# Shaping a minibinder against a putative pterin-4-alpha-carbinolamine dehydratase

The target, a putative pterin-4-alpha-carbinolamine dehydratase from Chlorobiaceae: MSGCRGAIFFHLLMYCGMKKCTDEEIVSRLPHIAGWEVVRPEGVGRLFRVFAFDDFSGAVAFCVQVAMLAEKADHHPMMVVEWGSVQVSWWSHELKGVSEKDFEMAEATSALYDS

The starting design, an 84-residue minibinder: NEEEEKLKRILRLAKLLQRIFLAALSSRGGGESVTVNVTVTFNGKTYTMSETKKTKSKKPRYIPQQVIIIDKDGKWKIRINVSN

Computed backbone of the complex, before any changes:
Amino acid sequence: MSGCRGAIFFHLLMYCGMKKCTDEEIVSRLPHIAGWEVVRPEGVGRLFRVFAFDDFSGAVAFCVQVAMLAEKADHHPMMVVEWGSVQVSWWSHELKGVSEKDFEMAEATSALYDS
Amino acid sequence: NEEEEKLKRILRLAKLLQRIFLAALSSRGGGESVTVNVTVTFNGKTYTMSETKKTKSKKPRYIPQQVIIIDKDGKWKIRINVSN
Repeated sequence: MSGCRGAIFFHLLMYCGMKKCTDEEIVSRLPHIAGWEVVRPEGVGRLFRVFAFDDFSGAVAFCVQVAMLAEKADHHPMMVVEWGSVQVSWWSHELKGVSEKDFEMAEATSALYDS
Repeated sequence: NEEEEKLKRILRLAKLLQRIFLAALSSRGGGESVTVNVTVTFNGKTYTMSETKKTKSKKPRYIPQQVIIIDKDGKWKIRINVSN
């Protein structure tokens, strides 16, 4: 009995993806990442933030830094770079929504901007 | 002329970004190869470039599409799409 229950428990813990966050989980977590909001293009929840810069070169440099962060984490955002701004969107493509990983990446993205 | 020189500079930037993404994404894997497609839109015309590189790891993974749009005056865009 306990071995069977332990196997089910391990299966849930070793489930390969992070689970999709519920709307309630997102609402509770979102205040911890200042400046981010949830948007739902085509019904798919994403963490979204616009980062401001003084010029184009700063925006491009930030975009490259986020791309390198993403590659090291094996989790990749969508970014829109304009003169003076970078829009960053994080979500989990396989889950079609937001996961714990996306909140971690949003925090790391903010830390890059603040550094 | 001035428009042609601006287009050339935008295409050079697009190629540079393509090479950066290709190098970064091929270093970890993503199946057997990674393709980076870059589309430049300039004055309503579209220019496409595609590069494919074998990955250094055969570990399967999903590589989500990344899009960079650079548009100060609404006259040009660079879009980067990744597949494997």

The site on the target combines helix and strand. The helical part runs from hydrophobic Phe56, Val60, Cys63, Val64, Ala67 and Met68 to charged Glu71 and Lys72. A loop carrying Asp74, His76 and Pro77 leads into a strand that includes Met78 through Glu82, with Trp83 and His93 also at the site.

All structures and changes in binding described here are computed, and none has been checked by experiment. Each round mutates the best design so far and is compared with it.

## The binder's third strand and nearby loops

Does V67L leave predicted binding unchanged? No, it goes down. The mutation, in the binder's third strand, replaces valine with the longer leucine, which generally suits strands less well. Neither the start nor the variant can be placed reliably on the target, so contacts cannot explain the result.

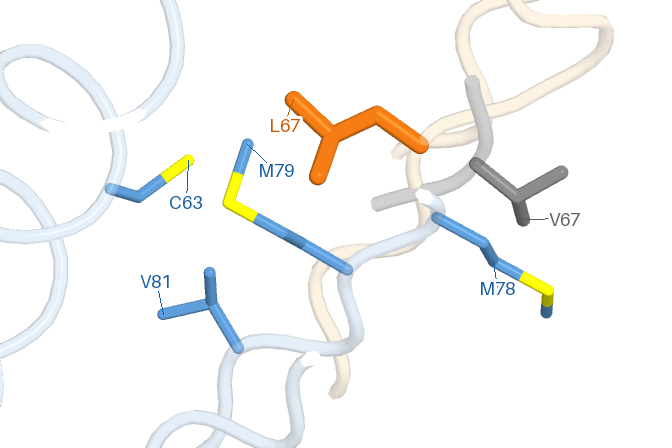
V67L is shown near target Cys63, Met78, Met79 and Val81, with the old side chain gray, the new one orange and the target's residues blue. The close-ups each come from a single predicted structure, whose polar contacts are dashed; the text counts only contacts that most of the models share.

Is predicted binding impaired by K72L? Yes, it is impaired. A charged lysine in the binder loop after the third strand becomes hydrophobic. The binder's placement remains uncertain, and the starting design stays.

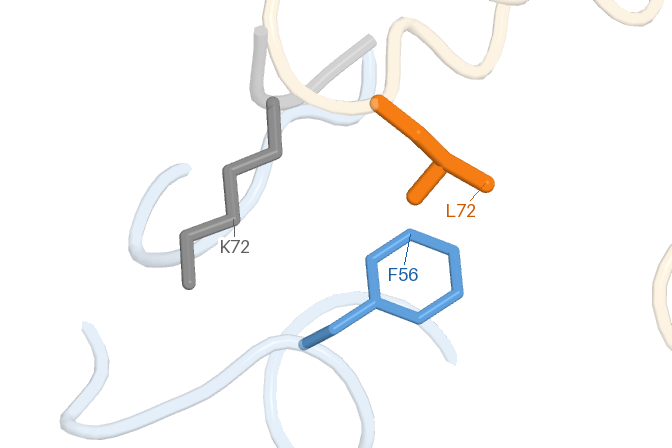
K72L is shown with target Phe56, the old binder laid onto the new pose.

Is S27D/I69W predicted to improve on the best design so far? No, it is a step backward. The binder gains a negative charge in a loop and a bulky ring in its third strand. With no dependable model of the complex and both mutations made together, neither can be singled out.

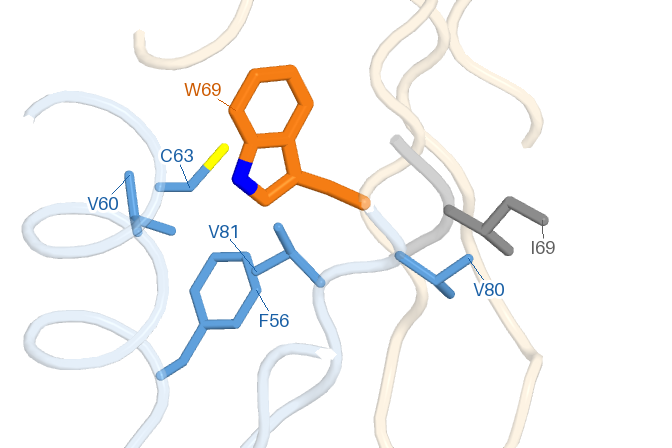
I69W is shown with target Phe56, Val60, Cys63, Val80 and Val81.

What is the expected outcome of R61Y? Probably diminished binding. An aromatic ring replaces a positive charge in the binder loop before the third strand. How either version meets the target is unresolved, so the cause is unclear.

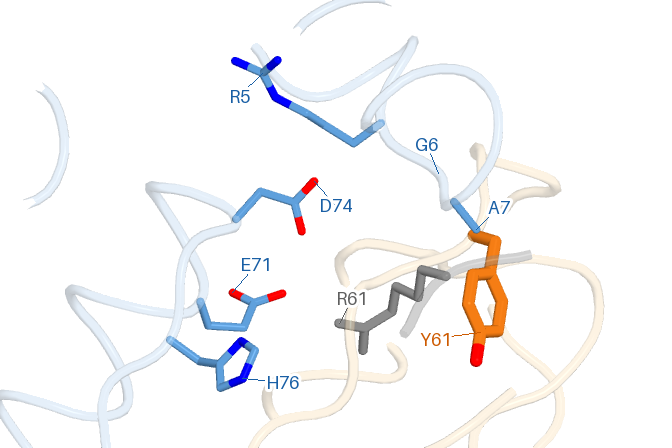
R61Y is shown with target residues including Glu71, Asp74 and His76.

Does I68L/K72W leave modelled binding as it is? No, it falls. The pair shifts the branching of a side chain in the binder's third strand and puts tryptophan in the following loop. Again there are no trustworthy contacts to compare.

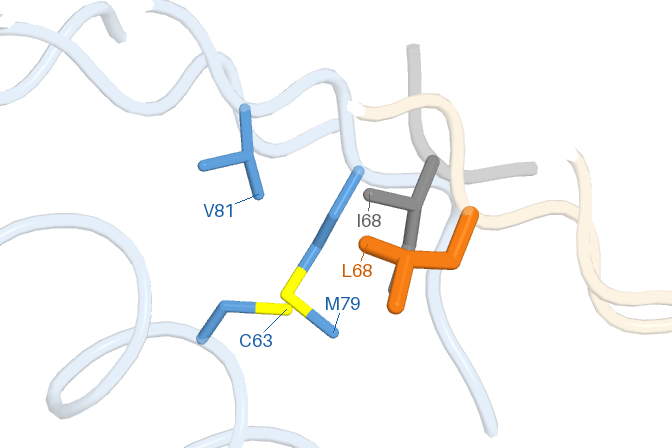
I68L is shown with target Cys63, Met79 and Val81.

Does K72V harm predicted binding? Yes, it does, and the binder still has no clear placement. Valine, like leucine, fares worse than lysine here, which suggests that this binder loop position prefers a polar side chain. The start remains the best design so far.

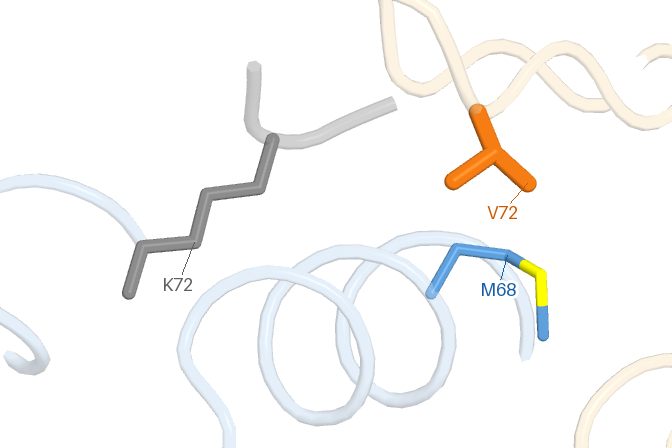
K72V is shown with target Met68, the old binder overlaid on the new pose.

## The binder's first helix and third strand

Is A24I predicted to be an improvement? Yes, a large one. The binder now takes a well-defined position, with Ile24 of its first helix resting against target Ala67, Met68 and Glu71. Isoleucine probably fills space on the target helix that alanine's methyl group cannot reach, burying hydrophobic surface and anchoring the complex. A24I is carried forward.

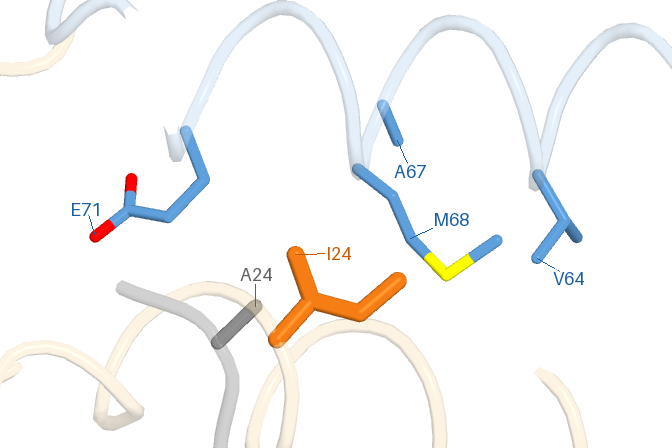
A24I is shown with target Val64, Ala67, Met68 and Glu71.

What should be expected of P64K/V67Y? Probably much weaker binding. Beforehand, binder Pro64 lies against target His93, and binder Val67 against target Cys63 and Met79. Afterward, the complex can no longer be modelled with confidence. Tyrosine may crowd a space suited to valine, or lysine may loosen a loop that proline stiffens, but this round cannot separate the two.

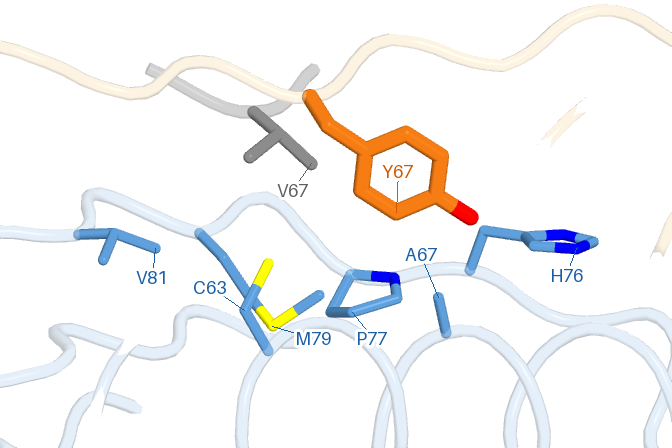
V67Y is shown with target residues including Cys63, Ala67 and Met79.

Does I24F/I68Q leave computed binding unchanged? No, it drops sharply, and the binder's placement becomes uncertain. Phenylalanine may be too bulky for the spot Ile24 occupies beside target Ala67, Met68 and Glu71. Before mutation, binder Ile68 touches target Val80 and makes backbone hydrogen bonds with target Met79 and Val81, pairing strand with strand. Glutamine could keep those bonds in principle, but is a poorer partner for valine. Either mutation could be responsible.

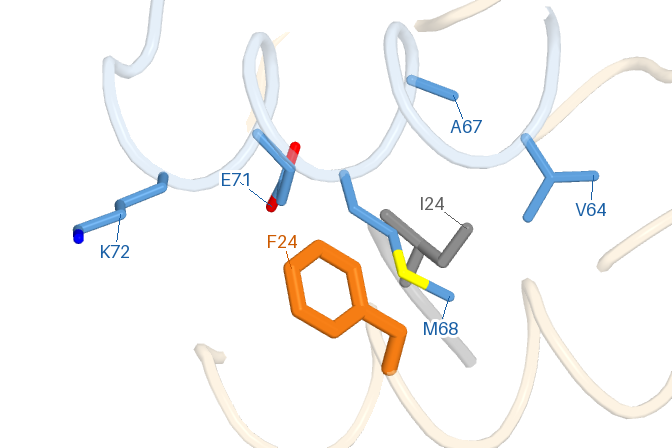
I24F is shown with target Val64, Ala67, Met68, Glu71 and Lys72.

## Around the target's histidines

Is predicted binding impaired by P64A? Yes, it is weakened. Where the binder's loop proline sits against target His93, alanine only grazes His93 and His76. Binder Leu25 settles closer to target Glu71 and His76, without making up the difference. Proline's ring probably supplies both contact surface and a useful loop shape.

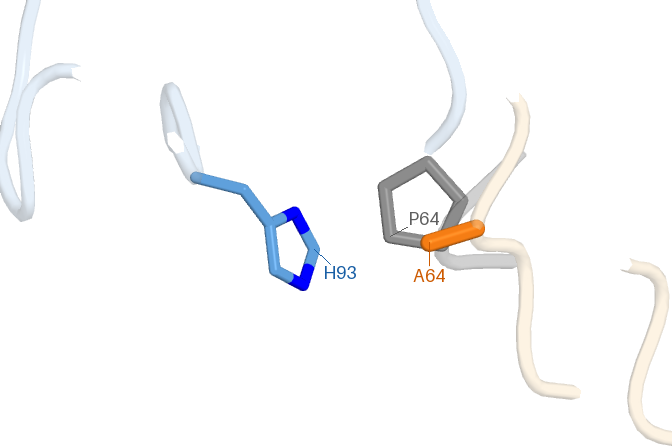
P64A is shown with target His93.

Is L25A predicted to beat the best design so far? No, it is a step back. Leu25, in the binder's first helix, only brushes target Glu71 and His76, and alanine keeps just a faint touch on Glu71. Elsewhere, binder Arg28 loses contact with target Asp74, binder Arg61 loses its salt bridge to that residue, and binder Tyr62 leaves target His93. Leucine may therefore matter mainly by supporting the neighboring loops.

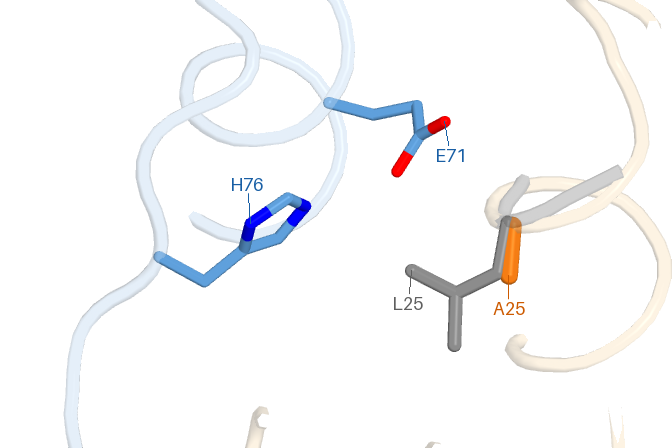
L25A is shown with target Glu71 and His76.

What is the expected effect of P64L/W76M? Probably reduced binding. Binder Leu64 still meets target His93, and binder Leu25 gains contact with target Glu71 and His76. In the binder's fourth strand, however, methionine does not maintain the contact that Trp76 makes with target Phe56. The cost could come from the lost aromatic pairing, the lost proline or both. The best design so far still carries only A24I.

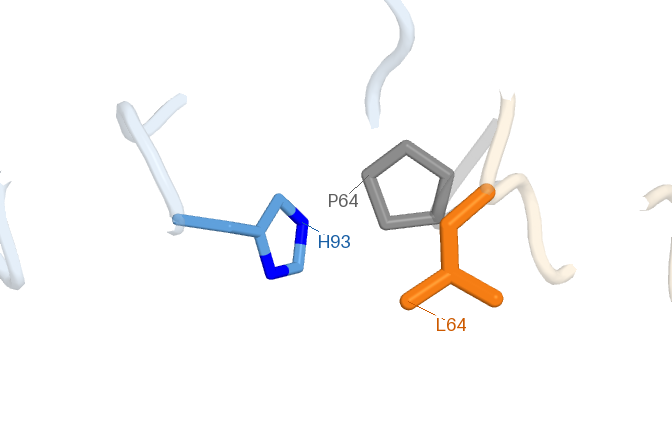
P64L is shown with target His93.

## The target's acidic side chains

Does I70R/K72Q leave predicted binding unchanged? No, it goes up. Arg70, in the binder's third strand, preserves isoleucine's contact with target Val80 and its backbone hydrogen bond with target Val81, while adding contact and a salt bridge with target Glu82. Binder residue 72 switches from target Trp83 to Glu82 as it becomes glutamine.

Arginine seems well matched here, since its long hydrocarbon stem can cover valine while its charged tip reaches the acid. Neither mutation is tested alone, so the credit belongs to the pair. Both are carried forward alongside A24I.

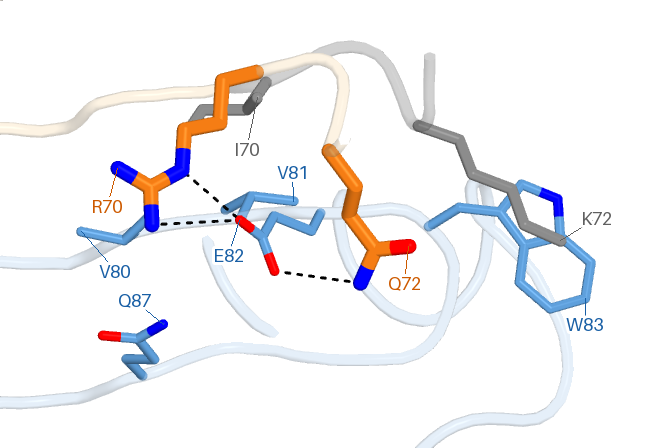
I70R/K72Q is shown with target Val80, Val81, Glu82, Trp83 and Gln87.

Is modelled binding impaired by L25R? Yes, it suffers. In place of leucine's light contacts, binder Arg25 lies along target Glu71, forms a salt bridge with it and hydrogen-bonds to target His76. Yet binder Pro64 parts from target His93, and binder Gln65 from target Pro77. As with alanine at this position, loop contacts are disturbed, and the new polar bonds apparently do not repay the loss.

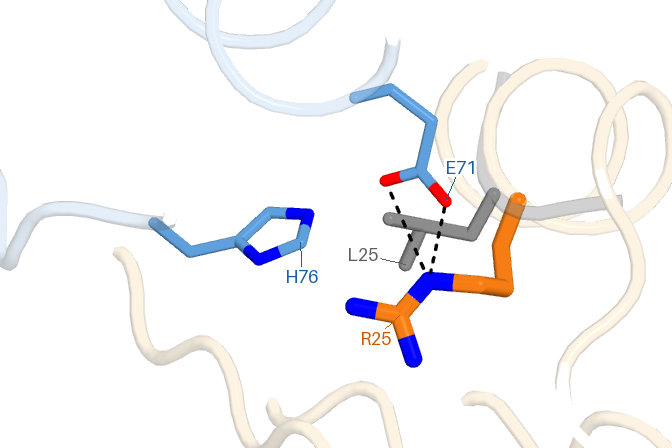
L25R is shown with target Glu71 and His76.

## The hydrophobic face of the target helix

Is I24L/P64I predicted to improve on the best design so far? No, it loses ground. Binder Leu24 still reaches target Ala67, Met68 and Glu71, and binder Ile64 still meets target His93. Binder Leu25 even gains contact with target Glu71 and His76, as does binder Gln66 with target Met78, but binder Ile20 comes away from target Val64. Exact shape may matter more than added contacts, although the effects of the two mutations cannot be told apart.

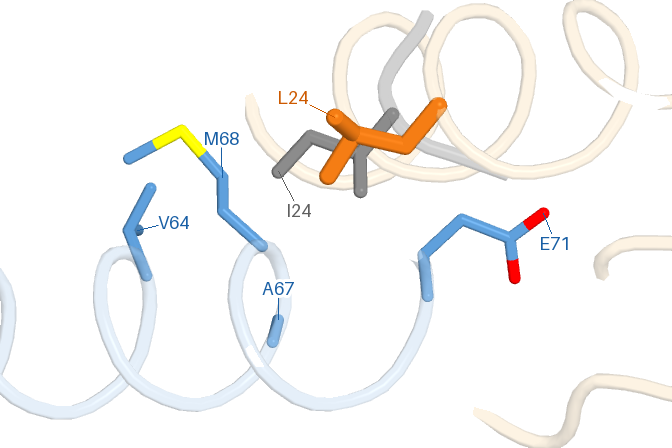
I24L is shown with target Val64, Ala67, Met68 and Glu71.

What is the expected outcome of W76I? Probably greatly diminished binding. Binder Trp76 leans on target Phe56, whereas isoleucine finds no lasting partner. The losses spread across the interface: binder Ile20, Gln65 and Gln72 separate from target Val64, Pro77 and Glu82, respectively. Methionine also fails to hold Phe56, which suggests that tryptophan's broad ring reaches a surface these smaller side chains miss and helps seat the whole binder.

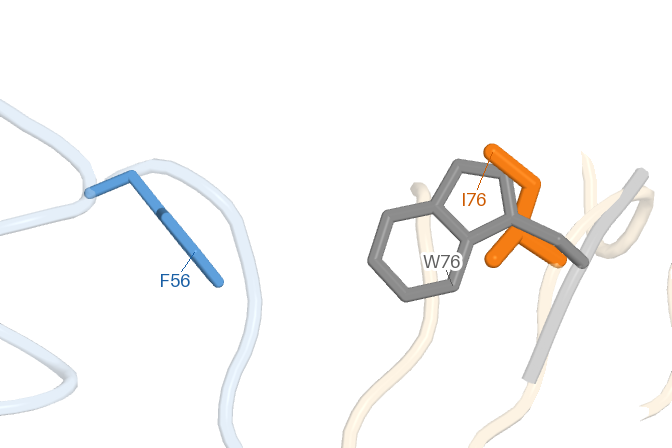
W76I is shown with target Phe56.

## The interface as a whole

The best design overall carries A24I/I70R/K72Q. It is predicted to bind far better than the start, and its interface is modelled with confidence.

Its sequence: NEEEEKLKRILRLAKLLQRIFLAILSSRGGGESVTVNVTVTFNGKTYTMSETKKTKSKKPRYIPQQVIIRDQDGKWKIRINVSN

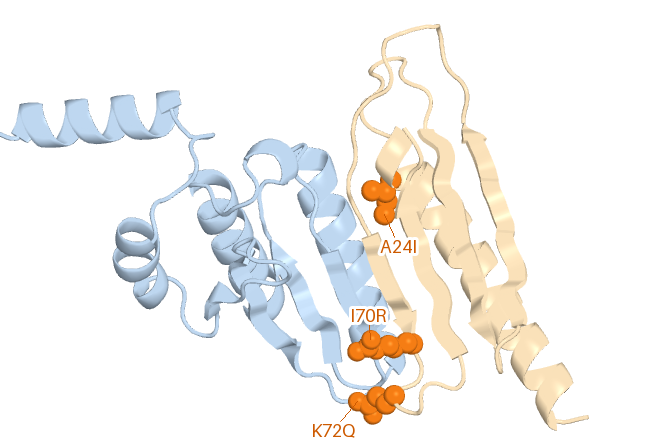
The whole final complex is shown with the target pale blue, the binder pale orange and the side chains that differ from the start as orange spheres.

Along the target helix, the predictions favor closely fitted hydrophobic side chains. Isoleucine at binder position 24, against target Ala67, Met68 and Glu71, and tryptophan at position 76, against target Phe56, have the clearest support. Binder Leu13 and Ile69 also meet Phe56, while binder Ile20 and Phe21 cover target Val64 and Ala67.

Along the target strand, they favor backbone pairing from binder Gln66, Ile68 and Arg70 to target Met79 and Val81, with a compact valine at binder position 67. Arginine at 70 together with polar glutamine at 72 suits target Glu82.

Around the target's loop and histidines, they favor keeping binder Pro64 against target His93, binder Leu25 as a likely loop support, and binder Arg61 for salt bridges with target Glu71 and Asp74. They argue against shrinking the binder's side chains at 24, 25 or 76, placing hydrophobic residues at 72, and adding a salt bridge at the expense of neighboring contacts. Aromatic rings at binder positions 24, 67 and 69 also look unfavorable, though each is tested only alongside another mutation.